A nanobody on an MGMT family protein, one round of substitutions at a time

The surface that the binder covers is a patch of helix faces and neighbouring loops, on an MGMT family protein from Pseudomonas sp. The binder is a nanobody, a single antibody domain that reaches its target mostly through three loops, CDR1, CDR2 and CDR3.

Target sequence: MTEHPTACDDPPHPSPAEIRRTALYLTLHQVPQGKVVSYGELAAMAGLGRAARWVGRLLSQLPHDTTLPWHRVLGAGGRISLPAGTASGDEQRARLRAEGVTVSNNRVDIRRHGWRPIEHSG
Starting nanobody sequence: QVQLQESGGGLVQSGGSLRLSCAASRNISSLDAVGWYRQAPGNQRELVASITNYGTTLYVDSVKGRFTISRDIAENTVYLQMNSLNPEDTAVYYCKGLRLYRGRVDTYWGKGTQVTVSS

Predicted complex (target, then binder):
């Protein structure tokens, strides 16, 4: 009986979690400057349904120095869910304003700044 | 370093079809996604369609139902099938490869191929 070699054969089959993370991050990369999407819209465009918990979890895994535009992701109705006075919430508002996005009463005007849903097929 | 080369552009009448190819110089599976972008004169380069290593696709509204992005791993090529073309689709089309590493994105651009749709 021939012993099967123990090779580290990369890549193994990607886990469902890796597939979700890749899809979400690549979708996020494509949100244009000056535009915003909701958590649910981003998940839908990435093929994840409208599971907002996946978006929040995956965004929390981004490194501090990421170039992905996490600041363009908002709650329903254009609501900024990160509290005022937190470092992340203040950074999000600052980045949006630097892109010409009006932030008023903790909201963004999604009629003006919303990136329209982009359907995917797969 | 991965190099991308577009081909398949040209002149076509309105209502016609073209298939663009984006050939990779090395294993295309080393890219986490490939996207097609287009730029008309005087405009910003804009997303058209993208596909991930695992087949998840994204299309912008203006091309939905008319364009299809696909991958052929064996040929190291990503395709954009463009049907029902109209003059507003006239642009230079660019292939863009993306590699994710620890939440960072490396990008690789092709040199572009011209698509011209006459009325």
């Amino acid at each position: 009986m021939t012993e099967h070699p123990t090779a580290c054969d990369d890549p193994p089959h990607p886990s469902p979690a890796e597939i979700r993370r890749t899809a979400l991050y690549l979708t996020l990369h494509q949100v244009p400057q000056g535009k915003v999407v909701s958590y649910g819209e981003l998940a839908a465009m990435a093929g994840l349904g409208r599971a907002a918990r996946w978006v929040g979890r995956l965004l929390s895994q981004l490194p501090h120095d990421t170039t992905l535009p996490w600041h363009r992701v908002l709650g329903a109705g254009g609501r900024i869910s990160l509290p005022a006075g937190t470092a992340s919430g203040d950074e999000q508002r600052a980045r949006l304003r630097a892109e010409g996005v009006t932030v008023s009463n903790n909201r963004v005007d999604i009629r003006r700044h919303g990136w329209r849903p982009i359907e995917h097929s797969g | 370093q991965v190099q991308l080369q577009e081909s398949g552009g040209g002149l076509v009448q309105s209502g016609g079809s073209l298939r663009l190819s984006c050939a990779a110089s090395r294993n295309i599976s080393s890219l986490d996604a490939v996207g097609w972008y287009r730029q008309a004169p005087g405009n910003q380069r804009e997303l058209v369609a993208s596909i991930t290593n695992y087949g998840t696709t994204l299309y912008v509204d203006s091309v939905k139902g008319r364009f299809t992005i696909s991958r052929d791993i064996a040929e190291n090529t990503v395709y954009l099938q463009m049907n029902s073309l109209n003059p507003e689709d006239t642009a230079v089309y660019y292939c863009k490869g993306l590699r994710l590493y620890r939440g960072r994105v490396d990008t690789y651009w092709g040199k572009g191929t011209q698509v011209t749709v006459s009325s």

Residues are numbered sequentially along each chain shown. At the start, the binder's CDR2 residue Y54 packs against the target's P14 and I19, while S50 hydrogen-bonds to Q30. In CDR3, L98 and L100 pack around the target's L26, V105 lies against H29 and L68, and R104 forms a salt bridge with D65. Nothing here was measured in a lab: the structures are computed, and each effect is called from a prediction model's own score for the interface. Every round is compared with the template, the best design so far.

Round 1. What happens when Y54R in CDR2 and V105I in CDR3 are made together?
Prediction: The pair is strongly disfavored by the calculation, and the template stays as it was. Y54 had packed on the target's P14 and I19, and V105 on H29 and L68. With both changed, the model settles on no reliable placement. A charged arginine is probably a poor replacement for tyrosine beside nonpolar P14 and I19, but the two effects cannot be separated.

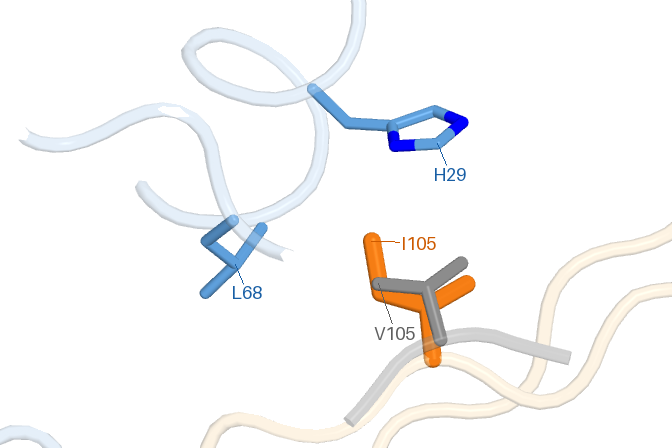
Close-up of V105I, with the old side chain in gray, the new one in orange and the target's H29 and L68 in blue. The close-ups each come from a single predicted structure, whose polar contacts are dashed; some don't hold up in repeat predictions, and the text doesn't count them.

Round 2. Does R102L, a charged-to-nonpolar substitution in CDR3, matter?
Prediction: It is predicted to be harmless, with no clear change either way, so the template is kept. R102 only grazes the target's P63, and L102 does the same. The likely reason is simple: at this stage the side chain has little contact to lose.

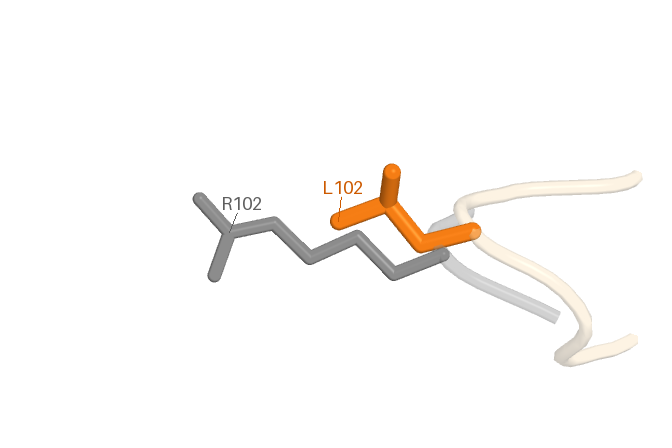
Close-up of R102L, where no target residue is close enough to be drawn.

Round 3. What do Y59H, at the end of CDR2, and V105N, in CDR3, do together?
Prediction: Computed binding goes up, and the double mutant becomes the template. Y59 had only brushed the target's I118, and H59 has no steady contact. V105 gives up its packing on H29 and L68, while N105 hydrogen-bonds to T67 through both its side chain and its backbone. T52 and T56 also gain packing, on T22 and A23. A polar side chain plausibly suits polar T67, though neither substitution was tested alone.

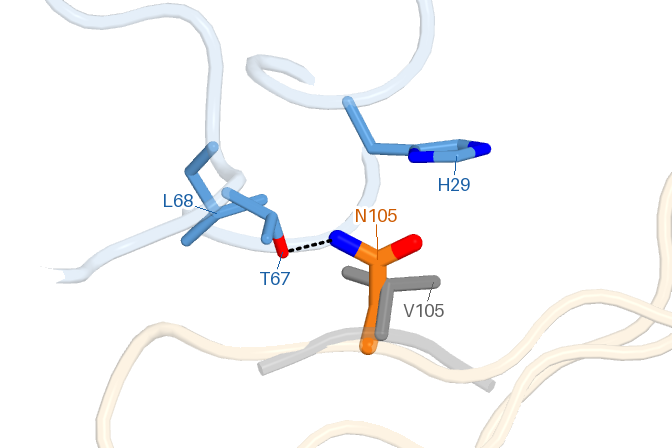
Close-up of V105N, with the target's H29, T67 and L68.

Round 4. Can the small G103 in CDR3 become acidic, as G103D?
Prediction: The substitution is predicted to be very harmful, and the template is unchanged. G103 makes a backbone hydrogen bond to the target's T66; with D103 the model finds no dependable pose. The negative charge probably fits badly near the target's own acidic D65.

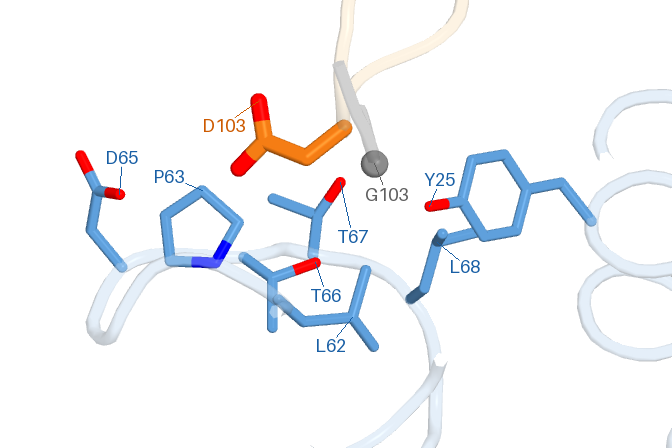
Close-up of G103D, with the target's Y25, L62, P63, D65, T66, T67 and L68.

Round 5. What if Y54 in CDR2 carries a negative charge instead, as Y54E?
Prediction: Computed binding goes down sharply, so Y54 remains in the template. The tyrosine packs on the target's P14, I19 and T22, and the glutamate version yields no trustworthy pose. Losing a large aromatic ring and adding charge beside nonpolar residues is a likely cause, and the target's acidic E18 is also close by.

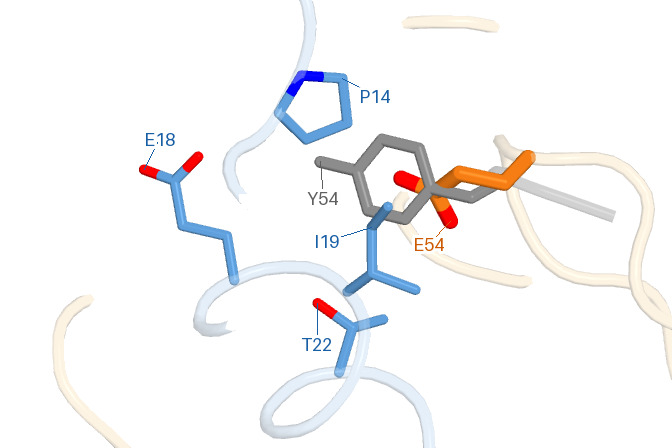
Close-up of Y54E, with the target's P14, E18, I19 and T22.

Round 6. How does the design respond to I51N in CDR2 combined with R104S in CDR3?
Prediction: The calculation disfavors this pair by a wide margin, and neither change is carried forward. I51 touches the target's L26 only lightly, whereas R104 holds a salt bridge with D65. No firm pose remains after the change. Serine has no charge to pair with D65, which may account for much of the loss, but I51N could contribute too.

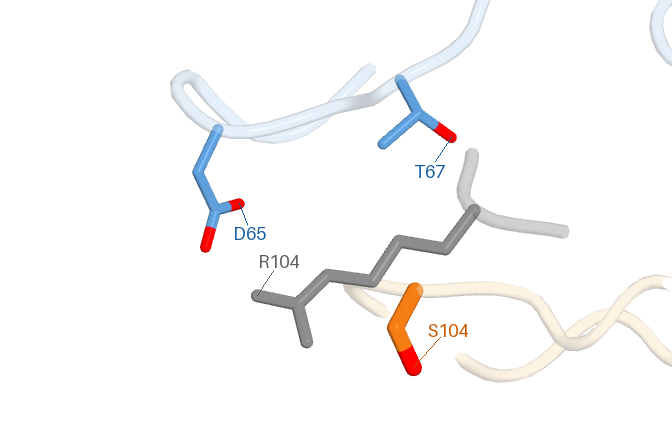
Close-up of R104S, with the target's D65 and T67.

Round 7. Is there room for S50W in CDR2, made alongside R102L in CDR3?
Prediction: The combination is predicted to be very harmful, and the template stands. S50 packs on the target's L26 and hydrogen-bonds to Q30. W50 packs on both residues but loses the hydrogen bond, and nearby CDR2 contacts with T22 and A23 disappear. L102 grazes P63 just as R102 did. The bulk of tryptophan may disturb its neighbours, although the pair was only tested jointly.

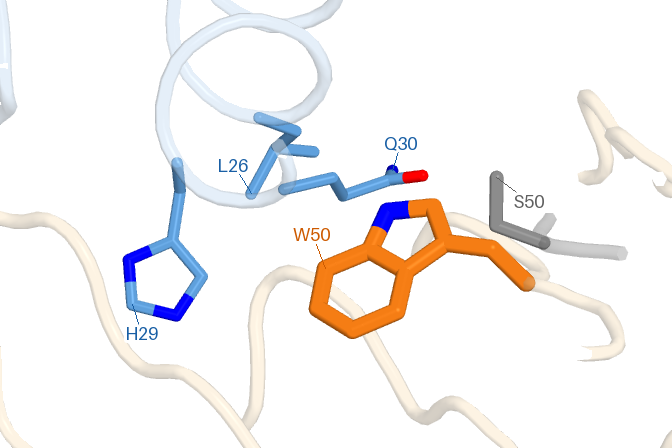
Close-up of S50W, with the target's L26, H29 and Q30.

Round 8. And S50W with a different partner, L98F in CDR3?
Prediction: Computed binding falls steeply, leaving the template in place. Before the change, S50 contacts the target's L26 and Q30, and L98 packs on H29. Afterwards there is no pose to rely on. Two larger aromatic side chains may be more than this area can hold, but the round does not show which one matters more.

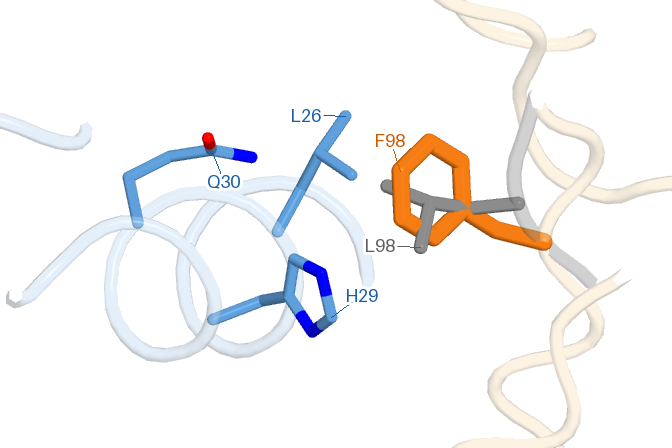
Close-up of L98F, with the target's L26, H29 and Q30.

Round 9. What does L98M, a swap between nonpolar side chains in CDR3, change?
Prediction: L98M is favored by the calculation and joins the template. L98 packs on the target's H29; M98 packs on H29 and L26. Nearby, L100 gains packing on H29, and the side chain of N105 gains a hydrogen bond to the backbone of T67. Methionine's long, unbranched, nonpolar side chain is a plausible fit for both residues.

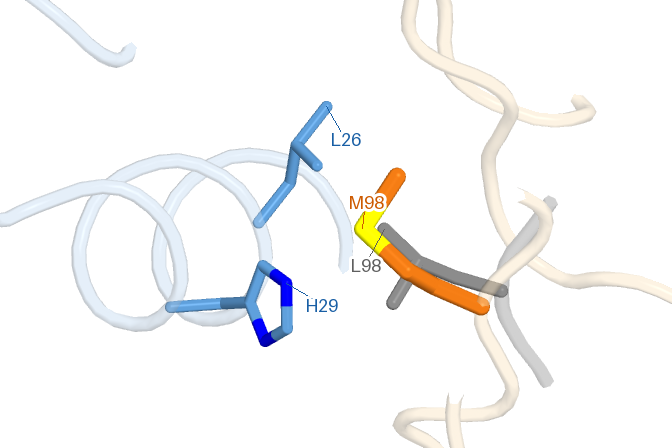
Close-up of L98M, with the target's L26 and H29.

Round 10. Can N105 in CDR3 turn aromatic, as N105F, with D32T made in CDR1?
Prediction: The pair is predicted to be harmful, and the template keeps N105 and D32. N105 hydrogen-bonds to the target's H29 and T67. F105 packs on Y25, L26, H29 and L68 but has none of those hydrogen bonds, and S50, T52 and T56 lose packing in CDR2. Residue 32 grazes T22 before and after. The extra nonpolar contact apparently does not repay the lost polar ones, though D32T may also play a part.

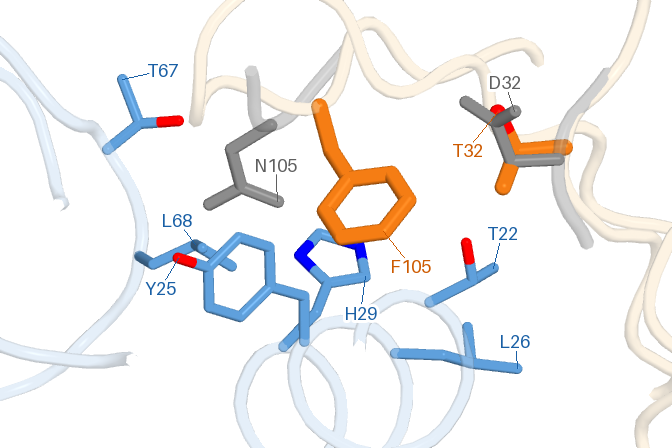
Close-up of N105F and D32T, with the target's T22, Y25, L26, H29, T67 and L68.

Round 11. Would a larger nonpolar residue in CDR2, T56L, grip the target better?
Prediction: Computed binding goes down by a large amount, and T56 stays. T56 packs on the target's A23, while L56 only skims A23 and I19, and neighbouring T52 loses its own packing on A23. Leucine is probably too bulky to sit as closely here as threonine does.

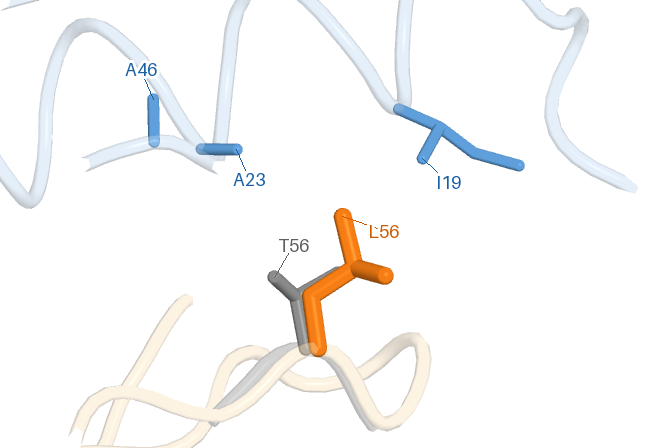
Close-up of T56L, with the target's I19, A23 and A46.

Round 12. Is a small nonpolar side chain enough at CDR2 position 54, as in Y54V?
Prediction: This one is strongly disfavored by the calculation, so the tyrosine is retained. Y54 packs on the target's P14, E18, I19 and T22 and hydrogen-bonds to E18. V54 keeps only I19, and S50, T52 and T56 lose packing as well. Valine is too small to cover the same area and has no polar group for E18, which likely explains the drop.

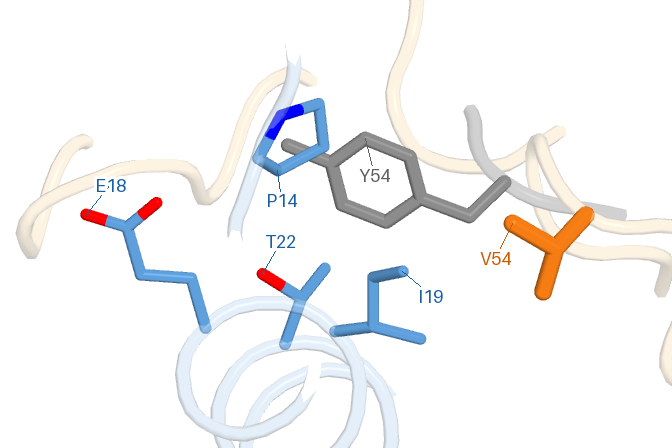
Close-up of Y54V, with the target's P14, E18, I19 and T22.

Round 13. What follows from making L100 in CDR3 shorter and polar, as L100T?
Prediction: L100T is predicted to be very harmful, and the template does not change. L100 packs on the target's Y25, L26 and H29, but T100 retains only Y25. The whole pose shifts, and contacts from T52, T56 and N105 go with it. The smaller, more polar side chain probably offers too little nonpolar surface.

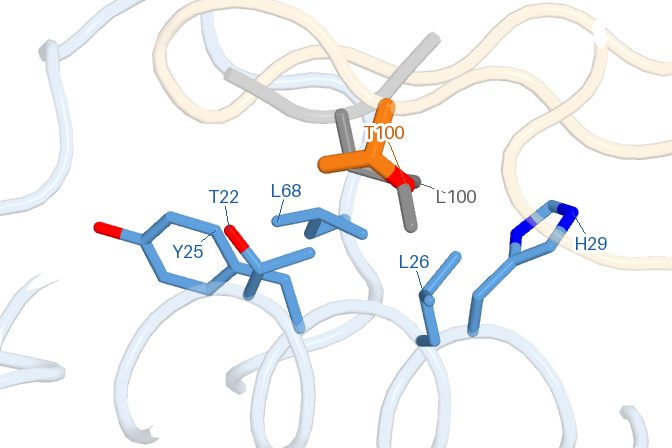
Close-up of L100T, with the target's T22, Y25, L26, H29 and L68.

Round 14. How do Y54H in CDR2 and L100P in CDR3 fare together?
Prediction: Computed binding drops heavily, and both original residues stay in the template. Y54 had contacted the target's P14, E18, I19 and T22, and L100 had packed on Y25, L26 and H29. The model offers no confident replacement for either set. Both new side chains are smaller, which may cost packing, but the blame cannot be divided.

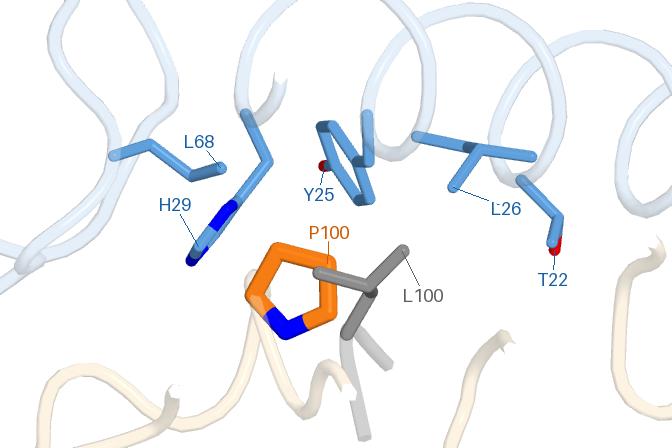
Close-up of L100P, with the target's T22, Y25, L26, H29 and L68.

Round 15. What does a long, positively charged side chain do at CDR3 position 103, as G103R?
Prediction: It is predicted to be helpful, and R103 enters the template. G103 had offered a backbone hydrogen bond to the target's T66. R103 keeps that, adds backbone hydrogen bonds to T67, packs on P63 and D65, and forms a salt bridge with D65. R102 now packs on Y25 and P63 and hydrogen-bonds to the backbone of Q61. A few contacts from S50, L100 and N105 are lost. Opposite charges meeting at D65 are the likeliest reason for the gain.

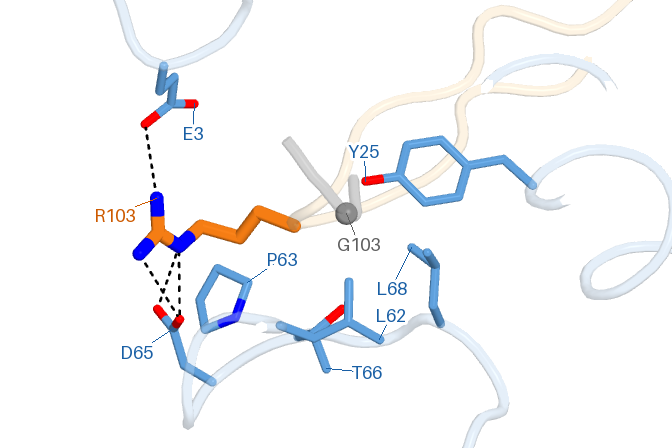
Close-up of G103R, with the target's E3, Y25, L62, P63, D65, T66 and L68.

Round 16. Do the modest substitutions D32E in CDR1 and I51T in CDR2 help as a pair?
Prediction: They are strongly disfavored by the calculation, and the template is kept. E32 packs on the target's T22, which D32 only grazed, and residue 51 still just touches L26. Y54, however, loses its packing and hydrogen bond with E18. That loss may contribute, but the contacts do not fully explain so large a fall.

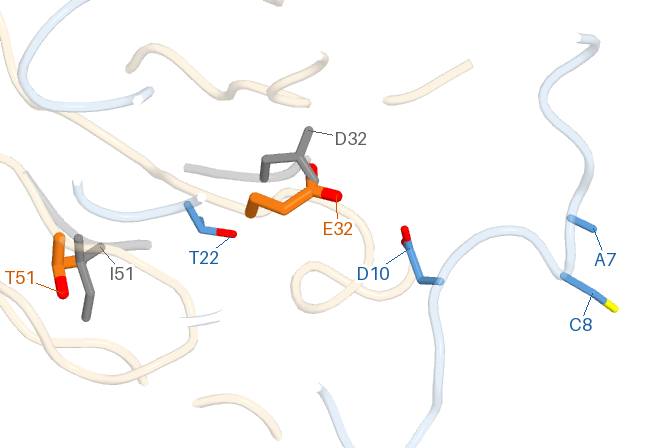
Close-up of D32E and I51T, with the target's A7, C8, D10 and T22.

The best design overall is the one from round 15, carrying Y59H, L98M, G103R and V105N. Its computed binding is far better than that of the starting nanobody.

Final nanobody sequence: QVQLQESGGGLVQSGGSLRLSCAASRNISSLDAVGWYRQAPGNQRELVASITNYGTTLHVDSVKGRFTISRDIAENTVYLQMNSLNPEDTAVYYCKGMRLYRRRNDTYWGKGTQVTVSS

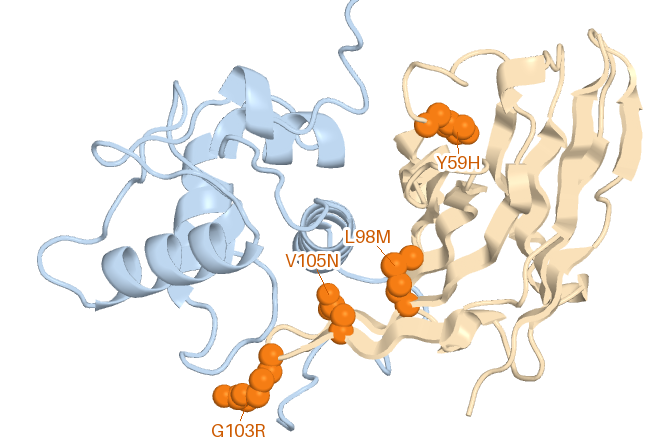
The whole final complex, with the target in pale blue, the binder in pale orange and the side chains that differ from the start as orange spheres.

What does this target want from a binder? The predictions favor a large aromatic side chain at position 54, where Y54 covers P14, I19 and T22 and reaches E18. Glutamate and valine each fail there alone; arginine and histidine fail only in company. Around L26 and H29, the predictions favor nonpolar side chains of moderate size: methionine at 98 and leucine at 100. Threonine at 100 is costly by itself, while the cases against proline there and phenylalanine at 98 rest on paired changes.

Near D65, positive charge is favored. Arginine at 103 is predicted to help and aspartate to hurt, and losing R104 coincides with a large drop, though I51N came with it. Position 105 seems to suit a polar asparagine facing H29 and T67, but every test there was paired. R102 looked dispensable early on, yet it makes several contacts in the final model, where its replacement was not tried.

In CDR2, the predictions favor keeping the side chains near A23 and Q30 small. T56L is harmful alone, and S50W fails with both of its partners. The things to avoid are bulk in that part of CDR2, negative charge beside D65, and the loss of nonpolar surface around L26. All of this is computed, and whether any of these designs really binds remains unknown.